# Substitutions in a minibinder against a possible septum site-determining protein

The target was a possible septum site-determining protein from Paulinella.

Target sequence: MSELPIGFIVVSSHNWTLTRFSIQVLLRKLDSRGMKVEVWESKRPEVRMIVSSLGILAKGEDREQSDMKNQTVLDSVREEIIIHRGTLRSGDTLVAPGTILLLGDVNPGAIISSVGDVMIWGKLRGIAHAGCLGNQKARIVAMHLRPLQLRIAQIVARVPDDKPGMGLAEEAQIFEGNIRITLAYPGWSNRT

Starting minibinder sequence: NDDEDAELELIIIRDGNVIARKIIPLNQKDEAIGEQIMEAASTLTDMQIVKLFLFYGDVLLERKRRGAKRATVTVVVDDDSEDPDAIDLSYSLQ

Computed backbone of the complex, before any changes:
Amino acid sequence: MSELPIGFIVVSSHNWTLTRFSIQVLLRKLDSRGMKVEVWESKRPEVRMIVSSLGILAKGEDREQSDMKNQTVLDSVREEIIIHRGTLRSGDTLVAPGTILLLGDVNPGAIISSVGDVMIWGKLRGIAHAGCLGNQKARIVAMHLRPLQLRIAQIVARVPDDKPGMGLAEEAQIFEGNIRITLAYPGWSNRT
Amino acid sequence: NDDEDAELELIIIRDGNVIARKIIPLNQKDEAIGEQIMEAASTLTDMQIVKLFLFYGDVLLERKRRGAKRATVTVVVDDDSEDPDAIDLSYSLQ
């Protein structure tokens, strides 16, 4: 099997909110393509700090010295898992570079998106997107799954026809190229 | 209405000691149940909390399938574990 050539690249993530987990996922994907990151540019100081902790040169794009809140922002960033307390209302968008657990509802007109899994301890009535960088094994879990739209990686399901059981958690996964909704059952407990 | 009298009992054991025990009625909104779990589990790591919430989903499904009035979830944390996110989860139904 031929080896891909090793290349050095610059990654620019601009204003993307990224966690350590999402950055590590991106680095693994780039490494599998034979690409090594020479410099990582971001407007977000918390992203620059994470990238630097991984041994990669991090640079700002336009506002590196004017960001007086770098340490406060870094204290609020959690690696791998993001727990958000509160309901997302119409017009709200939450984008996370890692797995997210929402304690609250996602109302119609709200969007929740994640590189990893999306877990909603509440009612999903808006739009959820798991595995937004192409992870087809990502899952969407909700205590009450009534979404306007589900997306896992590039697969879209607009409206599930079935009504969920009352008070039972449900999950959406890709199965044979389509999004399938099942009761949240031992399958998700086997994931590690 | 199947959940009207149903309860979740959450027991957290750390290094052999019960450090939290809470009984949470299931006739509440999911957000309220989740906040009570979070309060009792305040000493767990974020990954341990995610594992607990996923396990709780399994327990609620089995409770409803069997028609049980109470589910007891026991969380055991061993601070000597090599994995700082390791927990041992078990349940029983009544």

All structures and changes in binding described here were predicted by computer, with nothing measured in a lab.

## F53S and L54M

The first design changed two neighbors on the binder's second helix. F53 lay against target L101, L103 and W121, while L54 touched target M119 and W188.

With F53S and L54M, the design ranked worse than the start, which remained the parent sequence. No reliable bound arrangement was predicted. Trading a large aromatic ring for a small polar serine probably left a hydrophobic surface uncovered, although L54M may have contributed too.

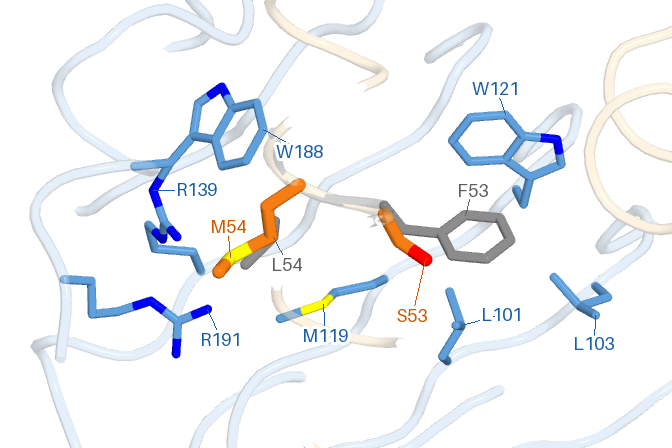
F53S and L54M overlaid on the parent's pose near target L101, L103, M119, W121 and W188, with old side chains in gray, new ones in orange and target residues in blue. Here and below, any dashes link polar atoms that lie close in one sampled model; some don't hold up in repeat predictions, and the text doesn't count them.

## M38Q

On the binder's first helix, M38 rested against target I83 and L103. Replacing it with glutamine gave a worse ranking, and the binder could not be placed with confidence. Glutamine has a similar reach to methionine, so the likely problem was a polar amide facing two greasy side chains.

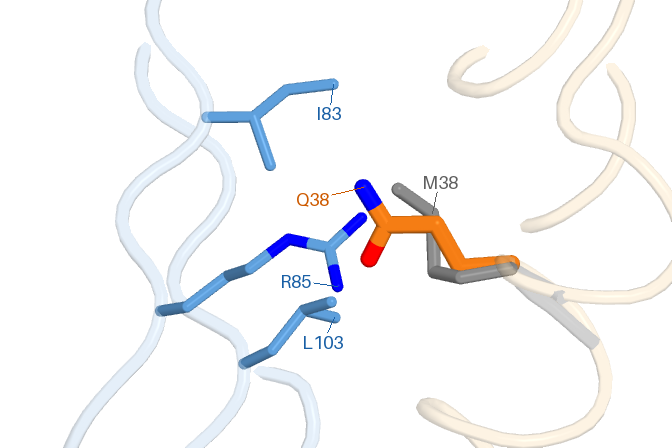
M38Q overlaid on the parent's pose, beside target I83, R85 and L103.

## E31L and I49S

Binder E31, on the first helix, touched target G104, and binder I49, on the second, met target I83. Together, E31L and I49S ranked worse than the parent sequence. The predicted pose was too uncertain to read contacts from. Serine may have given up useful hydrophobic contact with I83, but the two effects could not be separated.

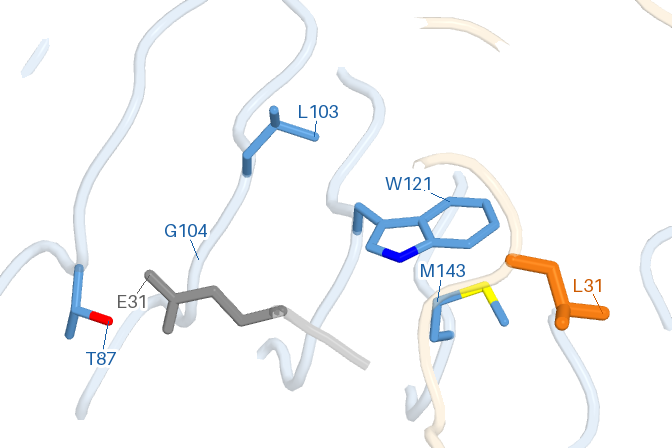
E31L overlaid on the parent's pose, near target T87, L103, G104, W121 and M143.

## Y56I

Y56 on the binder's second helix leaned against target W121. With isoleucine in its place, the design ranked better and became the parent sequence.

The new I56 only grazed W121, while binder V50 gained contact with target L101. Those contacts did not fully explain the result. Perhaps removing the bulky tyrosine let the helix settle more comfortably onto the target's strands.

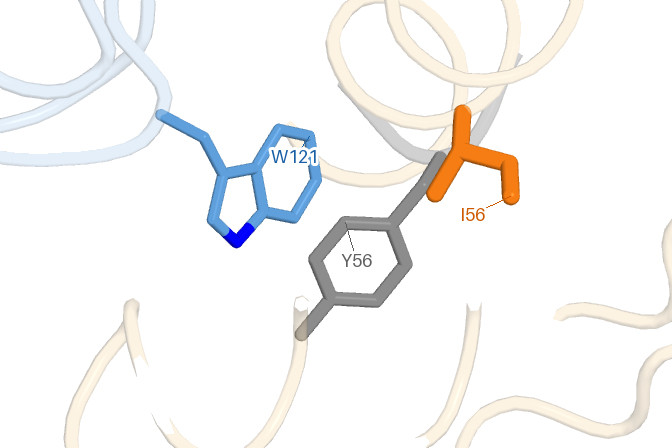
Y56I beside target W121.

## I49V

I49V trimmed one carbon from the binder side chain that sat against target I83. The ranking hardly moved, and the parent sequence kept isoleucine. Valine still reached I83, suggesting that a slightly smaller hydrophobic group could do the same job.

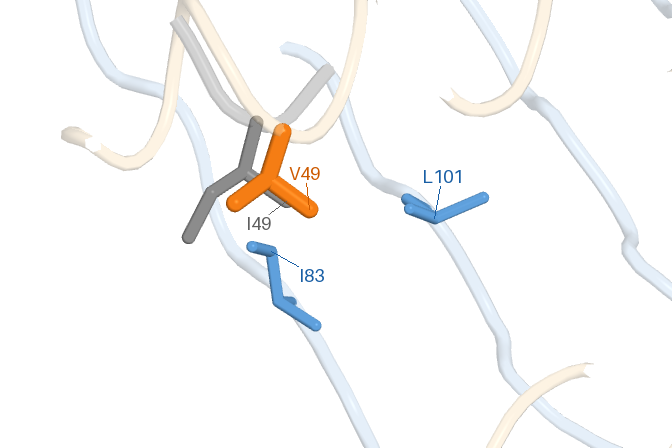
I49V with target I83 and L101.

## L61N

Farther along the binder's second helix, L61 made nonpolar contacts with target L168, L183 and A184. Substituting asparagine produced a design that ranked far better, and L61N was carried forward.

N61 touched target L168 and A169 and formed hydrogen bonds to the backbone of A169 and A184. Binder D58 also gained contact with target A184, as did binder Y91 with target P186. Loops often leave backbone groups free to pair, and asparagine's amide can both donate and accept hydrogen bonds. It probably anchored these two target loops in a way leucine could not.

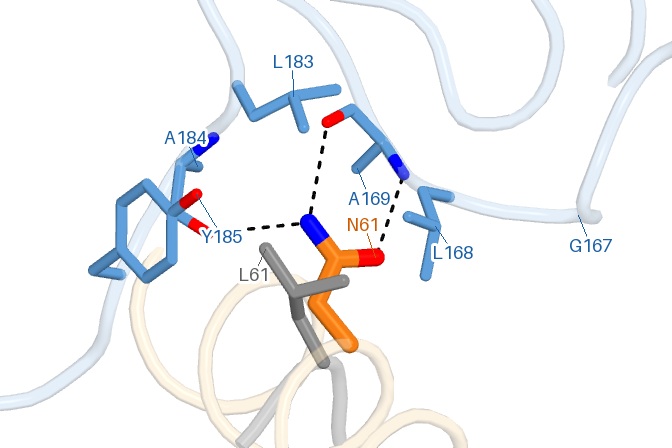
L61N among target L168, A169, L183, A184 and Y185.

## D46Q and I49F

Near the beginning of the binder's second helix, D46 touched target I81 and I83, and I49 also met I83. The design combining D46Q and I49F ranked far worse and was dropped.

Q46 kept only I81, F49 stayed against I83, and binder E62 lost its contact with target P186. That distant loss hinted that the larger ring had shifted the helix. Alternatively, the aspartate may have mattered, since its negative charge often stabilizes the beginning of a helix.

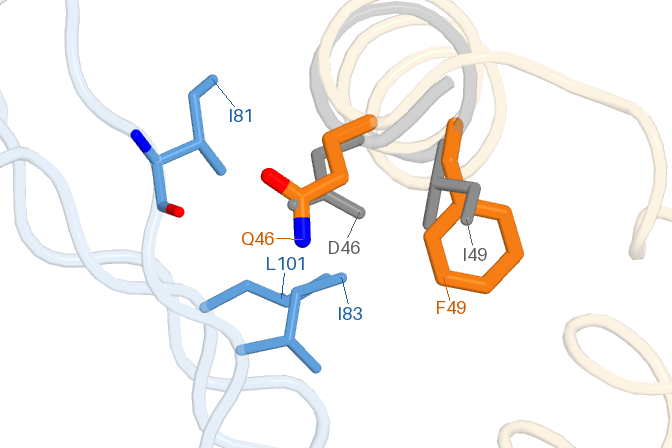
D46Q and I49F with target I81, I83 and L101.

## E31Y and N61L

E31Y replaced the binder glutamate next to target G104. N61L restored leucine where asparagine had bonded to the backbone of target A169 and A184. This pair ranked worse than the parent sequence.

Y31 found no lasting partner, and L61 touched only target L168. Contacts between binder V50 and target M119, and between binder E62 and target P186, also disappeared. Given the earlier L61N result, the missing hydrogen bonds were a likely cause, though tyrosine may have added to the cost.

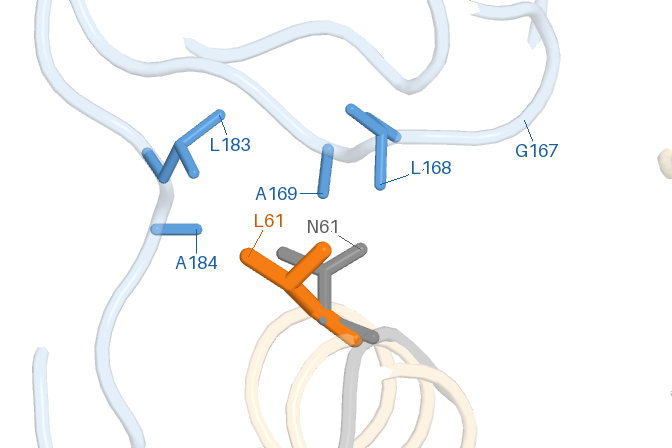
N61L near target L168, A169, L183 and A184.

## E31Q and D58Q

Two acidic binder residues became glutamines. E31 had been touching target G104, while D58, on the second helix, lay along target A184, Y185 and P186 and formed a salt bridge with R191. The result ranked far better, and both substitutions entered the parent sequence.

Q31 reached target L103 as well as G104. Q58 kept the loop contacts without the salt bridge. A neutral amide is easier to shield from water than a charged carboxylate, which may have helped at either site. Neither substitution was tested alone, so the gain belonged to the pair.

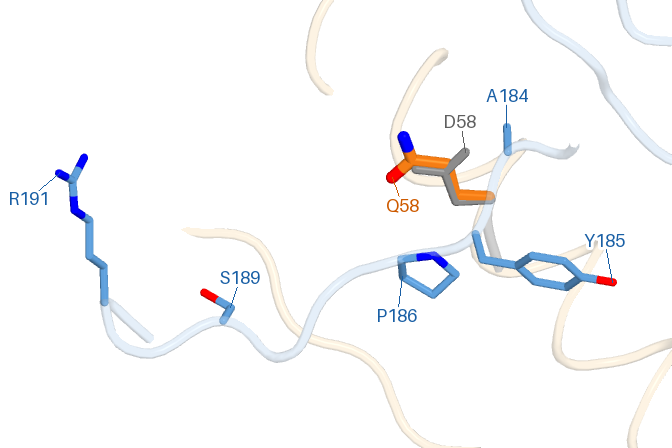
D58Q with target A184, Y185, P186 and R191.

## Q31R and I49L

Binder Q31 contacted target L103 and G104, and binder I49 contacted target I83. Introducing Q31R and I49L left the ranking about where it was, and neither was kept.

R31 retained L103 but not G104, while L49 still met I83. Arginine's long carbon stem may have stood in for glutamine's, with leucine preserving the hydrophobic character of position 49.

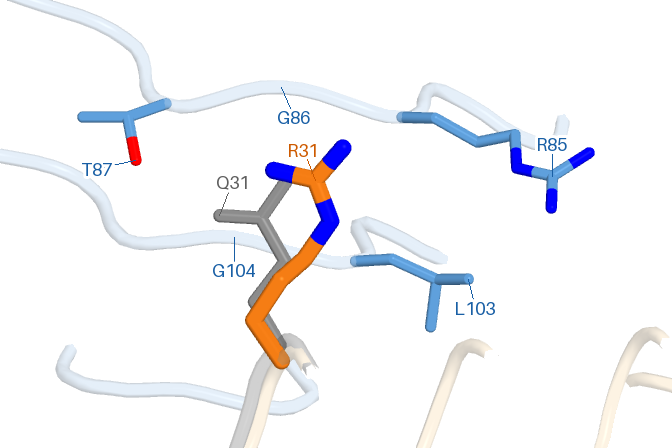
Q31R near target R85, T87, L103 and G104.

## I49L

I49L was then made alone, changing only the branching of the binder side chain facing target I83. This design ranked level with the parent sequence, which stayed as it was.

Leucine maintained the I83 contact, and binder E35 gained a packing contact with target R85. Alongside the valine result, this suggested that position 49 accepted several aliphatic shapes.

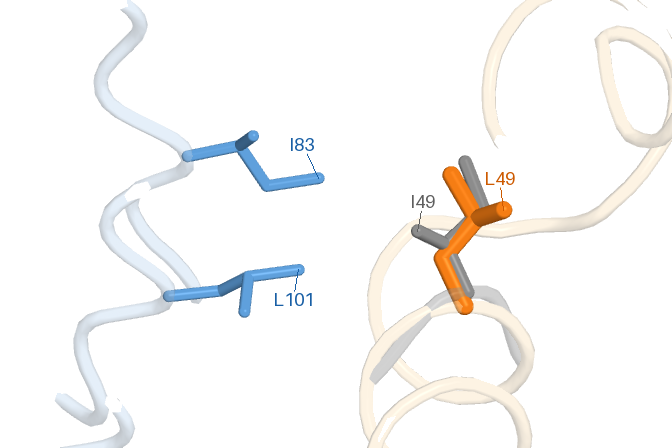
I49L beside target I83 and L101.

## D30T

D30, on the binder's first helix, touched target W121, G122 and M143. It also made a backbone hydrogen bond with W121 and a hydrogen bond to target H144. Swapping it for threonine made little difference to the ranking, and aspartate was retained.

T30 preserved the backbone bond and the contacts with W121 and M143, but lost G122 and H144. Binder Q31 also slipped away from target L103. The H144 bond therefore seemed dispensable, at least while the link to W121 held.

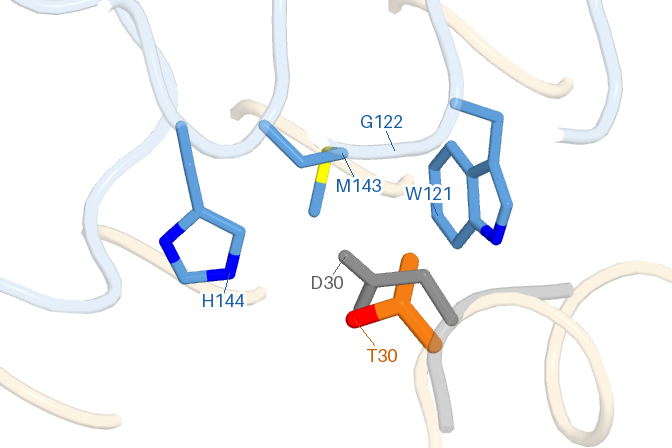
D30T with target W121, G122, M143 and H144.

## G34I and L60Q

G34 on the binder's first helix made only faint contact with target L103 and W121, and L60 on the second just brushed W121. With G34I and L60Q, the design ranked worse.

I34 pressed against L103 and W121, and binder M38 gained target R85, while Q60 had no consistent target contact. Meanwhile, binder D30 lost its backbone hydrogen bond to target W121 and its packing with W121 and G122. Glycine may have allowed a close approach that isoleucine blocked, so that added contacts came at the expense of better ones. A cost from L60Q could not be excluded.

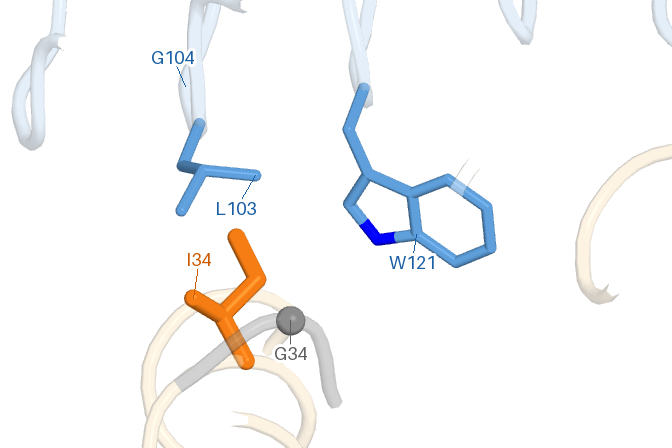
G34I near target L103, G104 and W121.

## F53N

The ring of binder F53 spanned target L101, L103, M119 and W121. Changing it to asparagine made the design rank far worse.

Of those partners, N53 reached only W121. Binder I33 and E35 gained contacts with target W121 and R85, respectively, while binder D46 lost target I83. Asparagine had suited the loop backbone facing position 61, but here it was probably too small and polar to cover a patch of hydrophobic side chains.

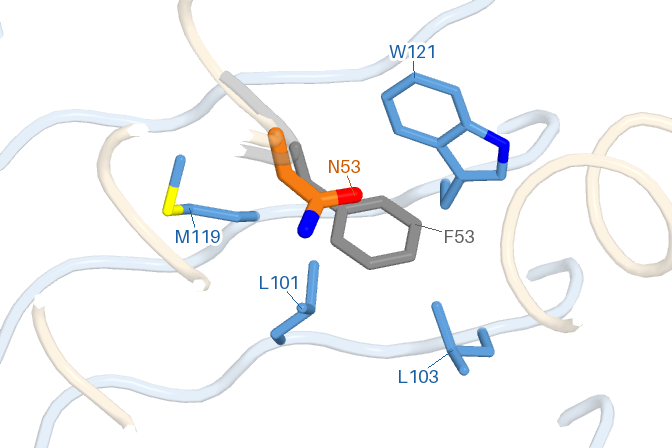
F53N with target L101, L103, M119 and W121.

## D30E and F53M

D30E lengthened the binder residue beside target W121, G122, M143 and H144. F53M put a flexible side chain in place of the ring covering target L101, L103, M119 and W121. The combination came out worse than the parent sequence.

E30 kept the hydrogen bonds to W121 and H144, but its packing shifted to H144 alone. M53 touched M119 and W121 and missed both leucines. Incomplete coverage of the hydrophobic patch was a plausible cause, although the change at position 30 could also have mattered.

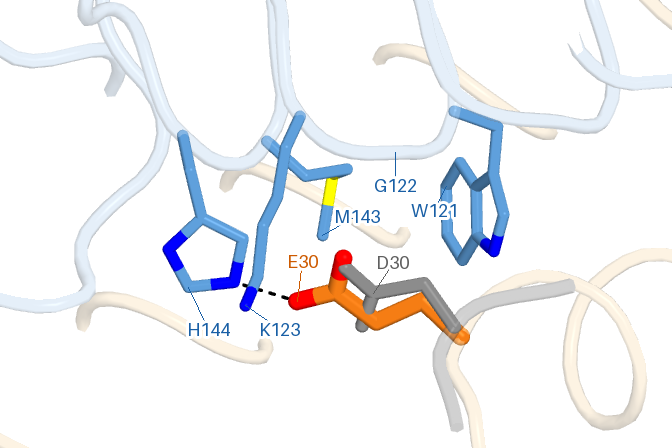
D30E near target W121, G122, M143 and H144.

## L89E

L89, on the binder's fourth strand, had no persistent contact with the target. The L89E design ranked about the same as the parent sequence and was not carried forward. Glutamate found no stable partner either, so this position probably contributed little to the interface.

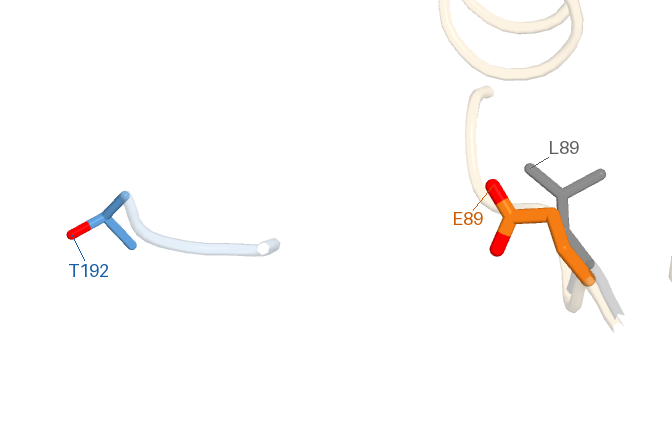
L89E with target T192.

## F53N and T74V

Here F53N, at the binder position facing target L101, L103, M119 and W121, was paired with T74V on the binder's third strand, where threonine had no regular target contact. The ranking was far worse than that of the parent sequence.

N53 again touched only W121, and V74 stayed out of the interface. Binder I33 gained target W121, while binder I49 lost target I83. Because F53N alone had also ranked far worse, loss of the ring was the likeliest explanation.

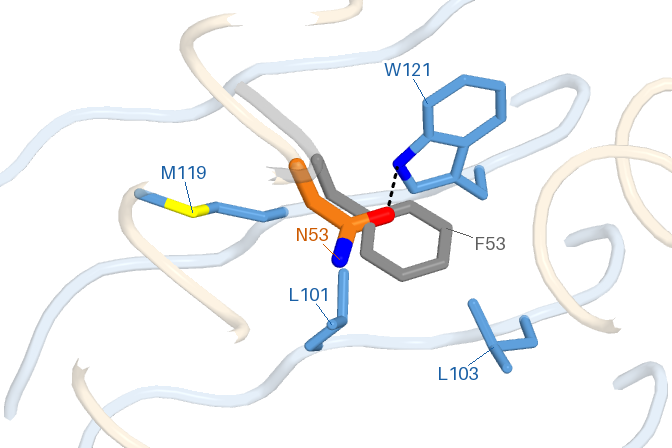
F53N among target L101, L103, M119 and W121.

## The resulting sequence: E31Q, Y56I, D58Q and L61N

The best design overall carried E31Q, Y56I, D58Q and L61N. It ranked far better than the start, and its interface was predicted with confidence.

Final sequence: NDDEDAELELIIIRDGNVIARKIIPLNQKDQAIGEQIMEAASTLTDMQIVKLFLFIGQVLNERKRRGAKRATVTVVVDDDSEDPDAIDLSYSLQ

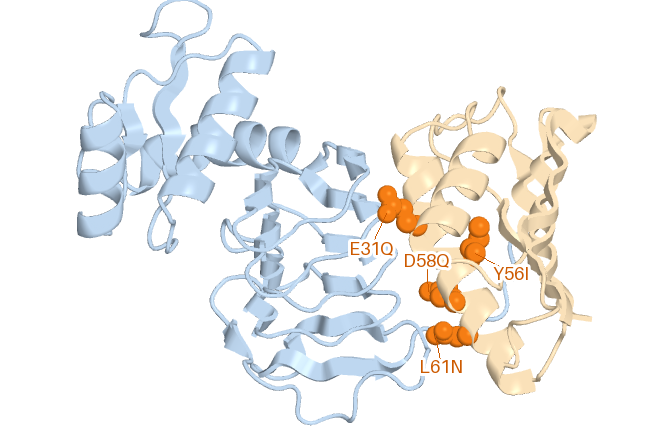
The whole final complex, with the target in pale blue, the binder in pale orange and the side chains that differ from the start as orange spheres.

## What this target wants from a binder

The predictions favored hydrophobic coverage of the target's strands. Binder F53 was central, with its ring across target L101, L103, M119 and W121, and every design that replaced it ranked worse. Binder M38, against target I83 and L103, did better than polar glutamine. At binder position 49, isoleucine, valine and leucine served about equally. Larger was not always better, since isoleucine outranked tyrosine at binder position 56, beside target W121.

Toward the target's loops, the predictions favored neutral amides. The clearest case was binder N61, which bonded to the backbone of target A169 and A184. Glutamines at binder positions 31 and 58 were jointly preferred to acidic residues, even at the price of a salt bridge. Binder position 30 accepted aspartate or threonine, both keeping the backbone bond to target W121.

For predicted binding, the main things to avoid were polar replacements at binder positions 38 and 53 and leucine at 61. With less certainty, because they came in paired substitutions, the results also argued against serine or phenylalanine at binder position 49 and a bulky side chain in place of binder G34.